# Minibinder mutations at the surface of THEM4

The target was acyl-coenzyme A thioesterase THEM4 from Bacillota.

Target sequence: MKELPAAKKCFVCGDGNPSGLQVRFYHDGNEAKAVFIPDSRWEGYPGVVHGGILASLLDEVMYKAVFASEGNVVTARMSVRFRNPARVGSLLHLVGRVGEKKGRFVTAKGEIRDSENRPIATAEGVFCLLSPEQEEQFGAADLFGERSSTR

Starting minibinder: SKDFKDLEKLARKLIRAAEKIIKKEGLEIKEFIAAFLYFKDNDDLIIAPRFELKDGSEVKVEFVKKAKSEEYEARLTVNGKERGRYKVKID

Computed backbone of the complex, before any changes:
């Protein structure tokens, strides 16, 4: 698997954000993937991962899938379905798949499952390709830094 | 598939092994923070439990899973500074 680039301060994947989730994302040539063991910092109800944390993970894995094939994008729309509670301390695995492209818009689907392969949450997203002007405006060309494999 | 169950079990075992290493070094754990999982370019797996100590320090134990071995190399760091290295066998 090849590790996907990450913005240093990203709340989900940034290795320079001590307040973030610091999840690493990979691509296997077909799909974007991640594994994550949530800790108590991310709970809503005691022992249960907050739905907003699951939504941010889904957004990121879908983003990574689209980025791998199309380059820099931003989220235009996302819908999330919460299937089962995610438990703090239980391993979650994430998959993101690119759908179809229509002009500047690219669809994607994301899913989170537990170690028993039970569905935790699913999402559908629409992403918008950045223009060269937007890439420059957002500093997207300088967005990704070198990432240590031991972090 | 079944490999995520095995990965979860391995992570739990390595968290417990990290606790033993930290205790052996005379450090007192306040709480477990997180376990990070990531793959190296050669597909080696790294599992890195993190803890808060009672004195407020952060400790990390990085385990490198060597290919086809039940033996792990573990590196203990306290507030980002290496304190020791260990070989650990996981049953």
């Amino acid at each position: 698997m090849k590790e996907l680039p990450a913005a240093k301060k990203c709340f989900v994947c940034g290795d320079g954000n001590p307040s973030g989730l610091q999840v690493r994302f990979y691509h296997d040539g077909n799909e974007a993937k991640a594994v994550f063991i949530p800790d108590s910092r991310w709970e809503g109800y005691p022992g249960v991962v907050h739905g907003g944390i699951l939504a941010s993970l889904l957004d990121e894995v879908m983003y990574k899938a689209v980025f791998a094939s199309e380059g820099n994008v931003v989220t235009a729309r996302m819908s999330v379905r919460f299937r089962n509670p995610a438990r703090v301390g239980s391993l979650l695995h994430l998959v993101g798949r690119v759908g179809e492209k229509k002009g500047r818009f690219v669809t994607a689907k994301g899913e989170i499952r537990d170690s028993e392969n039970r569905p935790i949450a699913t999402a559908e997203g629409v992403f918008c390709l950045l223009s060269p002007e937007q890439e420059e405006q957002f500093g997207a060309a300088d967005l990704f830094g070198e990432r240590s494999s031991t972090r | 598939s079944k490999d995520f169950k095995d990965l979860e079990k391995l992570a739990r075992k390595l968290i417990r092994a990290a606790e033993k290493i930290i205790k052996k070094e005379g450090l007192e754990i306040k709480e477990f923070i997180a376990a990070f999982l990531y793959f190296k370019d050669n597909d080696d797996l790294i599992i890195a439990p993190r803890f808060e100590l009672k004195d407020g320090s952060e400790v990390k134990v990085e385990f490198v899973k060597k290919a086809k071995s039940e033996e792990y190399e573990a590196r203990l760091t306290v507030n980002g500074k290496e304190r020791g290295r260990y070989k650990v066998k996981i049953d």

All structures here were computed, and every verdict on binding came from a predicted interface rather than a measurement.

## The first helix and its surroundings

Trial 1 made Lys5→Thr in the binder's first helix, where the lysine lay against target Glu116 and formed a salt bridge with it. The variant underperformed the starting design by a wide margin in silico and had no reliable placement on the target. Threonine probably lacked the reach and charge to engage that glutamate.

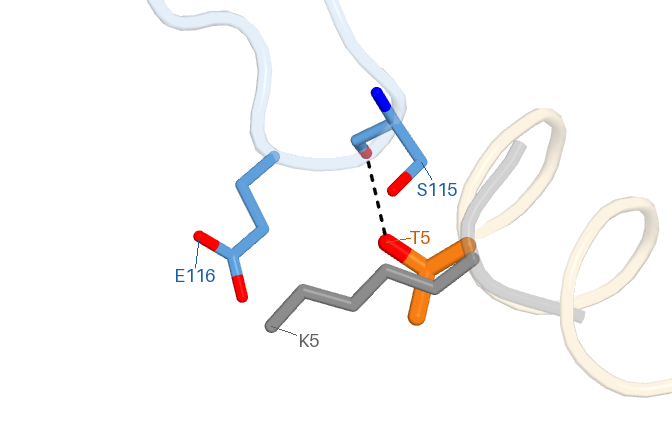
Lys5→Thr near target Ser115 and Glu116, with the old side chain gray, the new one orange and target residues blue. Each close-up shows one of several predicted models, with close polar atoms joined by dashes; only those that persist from model to model count as bonds in the text.

Trial 2 returned to the parent, meaning the best design so far, with Ser1→Arg + Lys5→Arg + Arg50→Gln + Glu62→Pro. Besides Lys5, only Ser1 had reached the target, grazing its Ser115 and Asn117. In silico, performance was about level. Arg5 still lay against target Glu116, without the salt bridge, and the other new residues made no lasting contact. A long, positive side chain seemed sufficient at position 5.

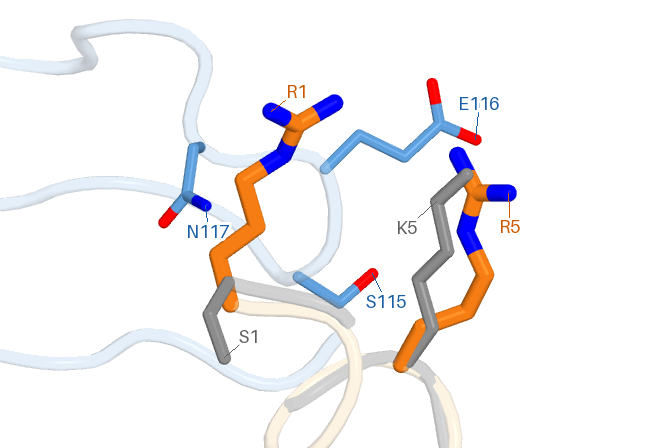
Lys5→Arg and Ser1→Arg beside target Ser115, Glu116 and Asn117.

Trial 3 combined Glu8→Leu + Asp43→Ile. Glu8 had rested against target Leu91 and Ser115, hydrogen-bonding to the former's backbone and to the serine. Asp43, on the binder's second strand, had bonded to the backbone of target Met1. The pair badly underperformed in silico, leaving the binding mode uncertain. Hydrocarbon side chains cannot form those bonds, though either loss could have been responsible.

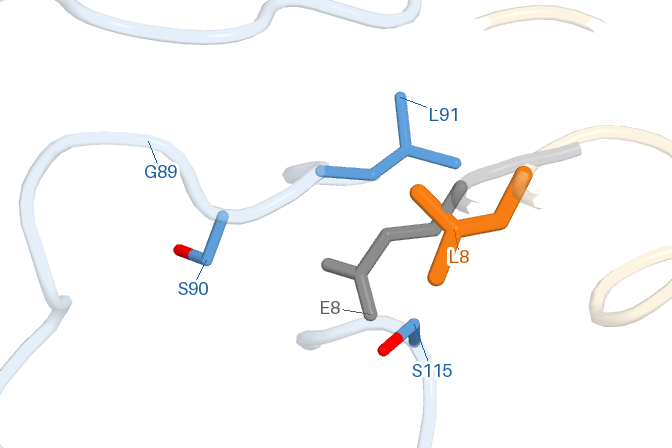
Glu8→Leu with target Gly89, Ser90, Leu91 and Ser115.

Trial 4 tried Leu7→Phe + Glu8→Phe + Phe36→Lys + Asp43→Asn. Alongside the contacts of Glu8 and Asp43, binder Leu7 had leaned on target Leu91, while binder Phe36 had brushed target Leu21 and Gln22. This variant fell far below the parent in silico, with no dependable pose. Crowding around target Leu91 and loss of Glu8's hydrogen bonds were plausible, inseparable causes.

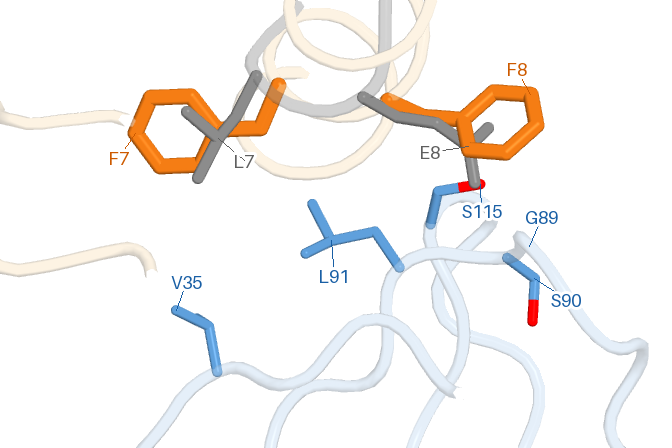
Glu8→Phe and Leu7→Phe among target Val35, Gly89, Ser90, Leu91 and Ser115.

In trial 5, Leu7→Tyr + Asp43→Ser changed the binder residues touching target Leu91 and Met1, respectively. The design underperformed heavily in silico and could not be placed with confidence. Tyrosine may have been too bulky for the leucine's site, or serine a poor substitute for the aspartate.

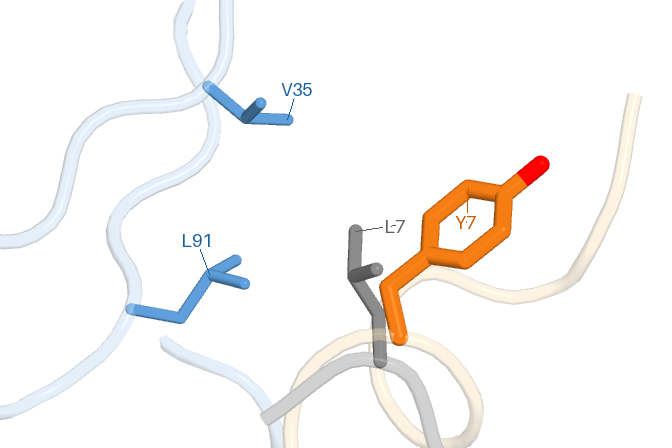
Leu7→Tyr next to target Val35 and Leu91.

Trial 6 introduced Ala11→Glu + Ala35→Met, in the helix and first strand. Both alanines had only skimmed target Ile37. A large drop in silico followed, without a credible pose. Light contact need not mean spare room, and a charge beside that hydrophobic isoleucine could also have been costly.

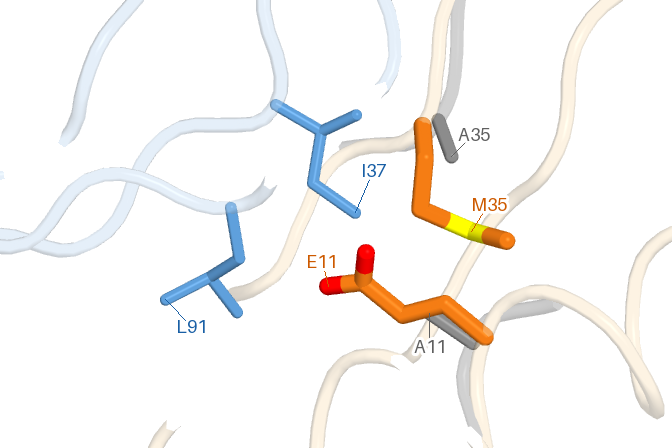
Ala11→Glu and Ala35→Met laid onto the parent's pose, with target Ile37 and Leu91.

Trial 7 paired Phe4→Gly + Leu7→Phe. Phe4 had nestled against target Val35, Leu91 and His93, with Leu7 sharing the leucine. The variant greatly underperformed in silico, and no trustworthy complex emerged. Glycine removed the ring and tends to weaken helices, which offered one explanation, though the bulkier residue 7 offered another.

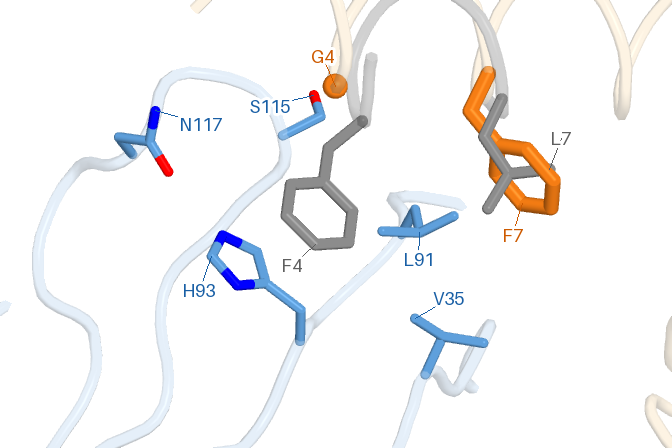
Phe4→Gly and Leu7→Phe laid onto the parent's pose, near target Val35, Leu91, His93, Ser115 and Asn117.

## The helix and first strand together

Trial 8 made Phe4→Tyr + Ala35→Ile + Tyr38→Trp + Glu58→Gln. Phe4 had occupied the patch just described, Ala35 had grazed target Ile37, Tyr38 had lain against target Arg24, and Glu58 had no stable contact. The combination far outperformed the parent in silico and replaced it.

Tyr4 kept the old contacts and added target Ser115, Ile35 sat more fully against target Ile37, and Trp38 stayed on target Arg24. Gln58 remained unengaged. Broader side-chain contact may have helped, although no single mutation could be credited. The gain came despite binder Leu37 losing target Val35 and binder Asp43 losing its hydrogen bond, suggesting that bond was dispensable.

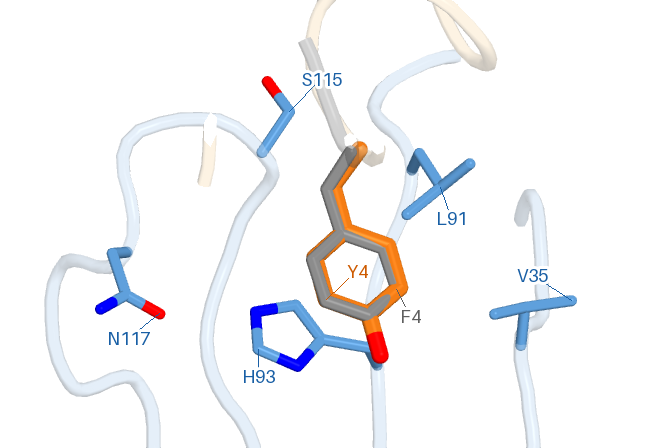
Phe4→Tyr with target Val35, Leu91, His93, Ser115 and Asn117.

Trial 9 tested Phe36→Asn alone, replacing a first-strand ring that now rested on target Gln22. In silico it outperformed the parent by a large margin and was carried forward. The binder shifted, bringing Asn36 against the target's own Phe36. Binder Glu31 gained a salt bridge with target Arg41, binder Phe32 met target Asp39, and binder Ile33 formed a backbone-to-backbone hydrogen bond with that aspartate.

In exchange, binder Tyr4 left target Val35, binder Ala34 left target Asp39, and binder Phe39 lost its backbone bond to target Tyr26. The smaller side chain probably let the strand settle more favorably along the target's strand.

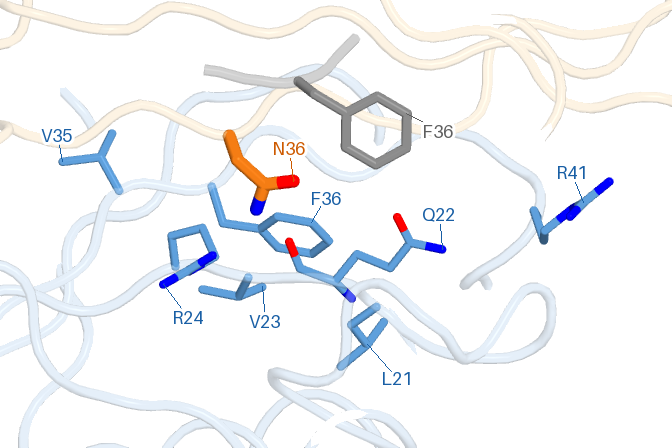
Binder Phe36→Asn amid target Leu21, Gln22, Val23, Arg24, Val35, Phe36 and Arg41.

Trial 10 brought together Leu7→Arg + Ile35→Asp + Asp41→Arg + Lys60→Arg. Leu7 had touched target Leu91, and Ile35 had engaged target Ile37 through both side chain and backbone. Asp41 had formed a salt bridge with target Lys2 and a hydrogen bond to target Glu3's backbone, while Lys60 had bonded to target Gln22. The set severely underperformed in silico, with its position unresolved. Charging the hydrophobic contacts and reversing the charge facing target Lys2 were all likely liabilities.

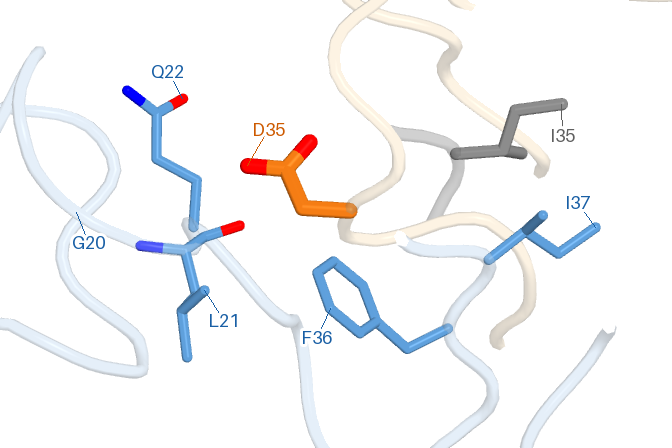
Ile35→Asp laid onto the parent's pose, with target Gly20, Leu21, Gln22, Phe36 and Ile37.

Trial 11 used Lys5→Phe + Phe32→Gln. The lysine had lain along target Ser115 and Glu116, and the phenylalanine against target Asp39. In silico the result was far poorer than the parent, with no convincing pose. Losing the flexible positive side chain would fit the earlier position 5 results, but removing Phe32's ring may also have mattered.

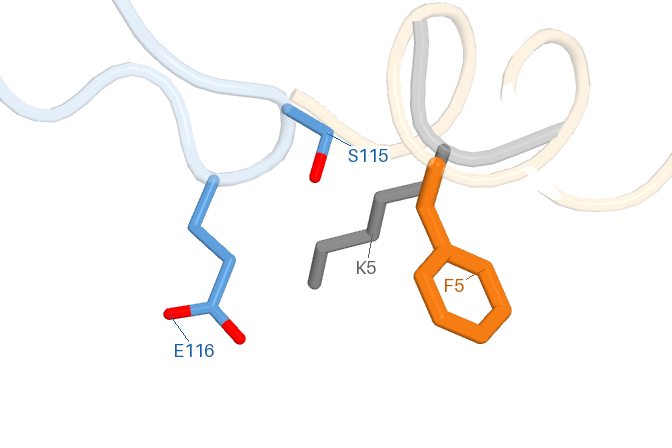
Lys5→Phe beside target Ser115 and Glu116.

Trial 12 made only Ile35→Arg, at the residue whose side chain and backbone both met target Ile37. It underperformed sharply in silico and yielded no secure placement. A long, charged side chain was probably hard to accommodate beside a hydrophobic residue where the strands paired.

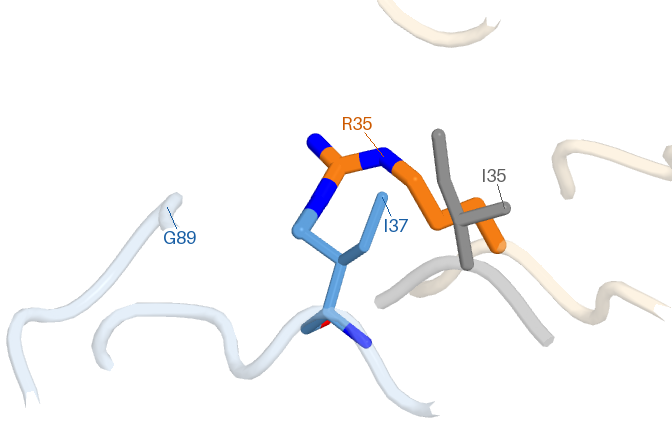
Ile35→Arg near target Ile37 and Gly89.

## The binder's strands and connecting loop

Trial 13, Lys40→Arg, replaced a binder lysine salt-bridged to target Glu3. The variant roughly matched the parent in silico and was not kept. Arg40 gave up the bridge and merely brushed target Met1, so that ion pair apparently contributed little.

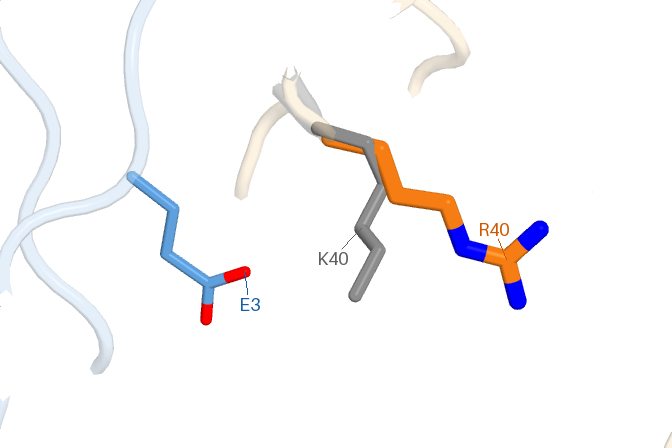
Lys40→Arg with target Glu3.

Trial 14 combined Lys5→Arg + Ile35→Ala + Asp41→Glu + Arg50→Ile. The first three residues had contacted target Ser115 and Glu116, Ile37, and Lys2 and Glu3, respectively. Arg50, on the second strand, now hydrogen-bonded to the backbones of target Pro18 and Gly20 and lay against target Gln22, close to the like charge of target Arg41. The variant plainly underperformed in silico.

Arg5 preserved its contacts, Ala35 kept only the backbone bond, and Glu41 traded its partners for a backbone bond with target Met1. Ile50 still touched target Gln22 but lost the hydrogen bonds. Elsewhere, binder Ala34 and Asn36 left target Phe36 and binder Trp38 lost a bond to target Glu3, while binder Leu37 and Gln58 gained contacts. The polar interactions lost at positions 41 and 50 were reasonable suspects, though neither was isolated.

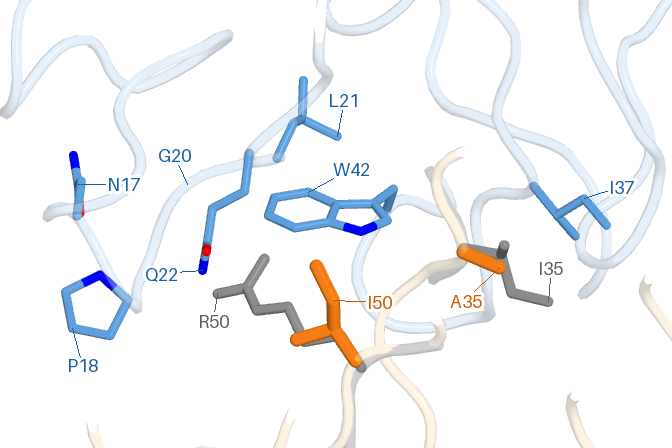
Arg50→Ile and Ile35→Ala with target Asn17, Pro18, Gly20, Leu21, Gln22, Ile37 and Trp42.

Trial 15 made Asp41→Tyr + Arg50→Asp, replacing the binder's partners for target Lys2 and the loop around target Pro18. It underperformed drastically in silico, and its pose was indeterminate. Although Asp50 removed a positive charge near target Arg41, it could not donate arginine's side-chain hydrogen bonds, and Tyr41 could not form a salt bridge. Either might explain the decline.

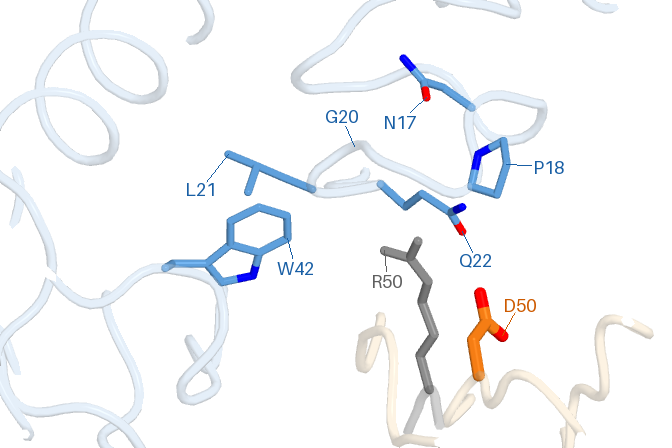
Arg50→Asp by target Asn17, Pro18, Gly20, Leu21, Gln22 and Trp42.

Trial 16 tried Ile35→Ala + Asn36→Thr, where the old residues had met target Ile37 and Phe36, respectively. The pair clearly outperformed the parent in silico and was kept. Ala35 retained the backbone bond, while Thr36 lay against target Arg24 and hydrogen-bonded to its backbone. Binder Arg50 added a bond to the backbone of target Leu21. Threonine's preference for strands and its new bond may have helped, and isoleucine's bulk at position 35 appeared unnecessary.

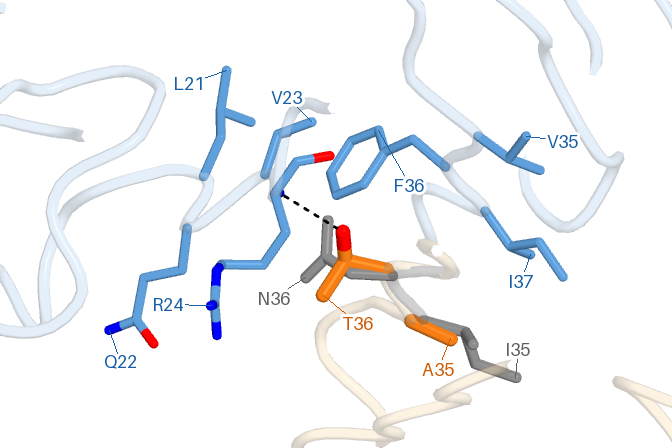
Asn36→Thr and Ile35→Ala along target Leu21, Gln22, Val23, Arg24, Val35, Phe36 and Ile37.

## The whole interface

The trial 16 design was the best overall, far outperforming the start in silico with a confidently predicted interface. It carried Phe4→Tyr + Phe36→Thr + Tyr38→Trp + Glu58→Gln, with position 35 back at alanine.

Final minibinder: SKDYKDLEKLARKLIRAAEKIIKKEGLEIKEFIAATLWFKDNDDLIIAPRFELKDGSQVKVEFVKKAKSEEYEARLTVNGKERGRYKVKID

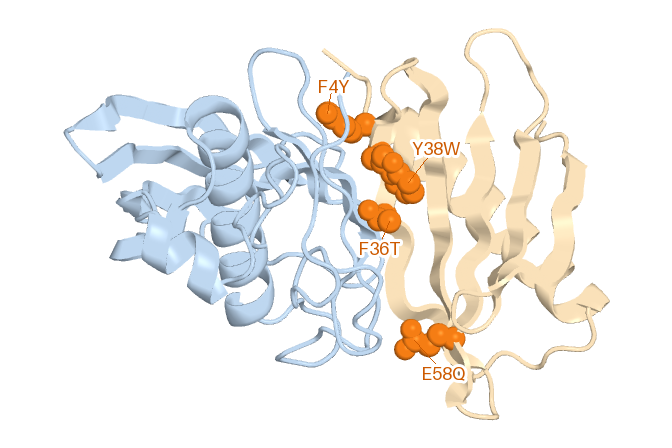
The final complex, with the target pale blue, the binder pale orange and side chains differing from the start as orange spheres.

The predictions favored a binder strand paired with the target's, with backbone bonds from binder positions 33, 35 and 37 to target Asp39, Ile37 and Val35. Position 35 suited alanine or isoleucine, and position 36 a compact polar residue such as asparagine or threonine. Trp38 covered target Glu3, Arg24 and Tyr26.

On the helix, the preferred arrangement was an aromatic residue at 4 and leucine at 7 against target Leu91, lysine or arginine at 5 beside target Glu116, and hydrogen-bonding glutamate at 8. Farther along the binder, the models favored Asp41 near target Lys2 and Glu3, Arg50 bonding to the target's Pro18 loop, and acidic residues at 31 and 52 facing target Arg41.

The clearest things to avoid in these predictions were threonine at binder position 5, phenylalanine at 36 and arginine at 35. Aromatic or charged replacements at 7, nonpolar ones at 8, and changes to Asp41 or the engaged Arg50 also looked unfavorable, but only ever in combination with other mutations.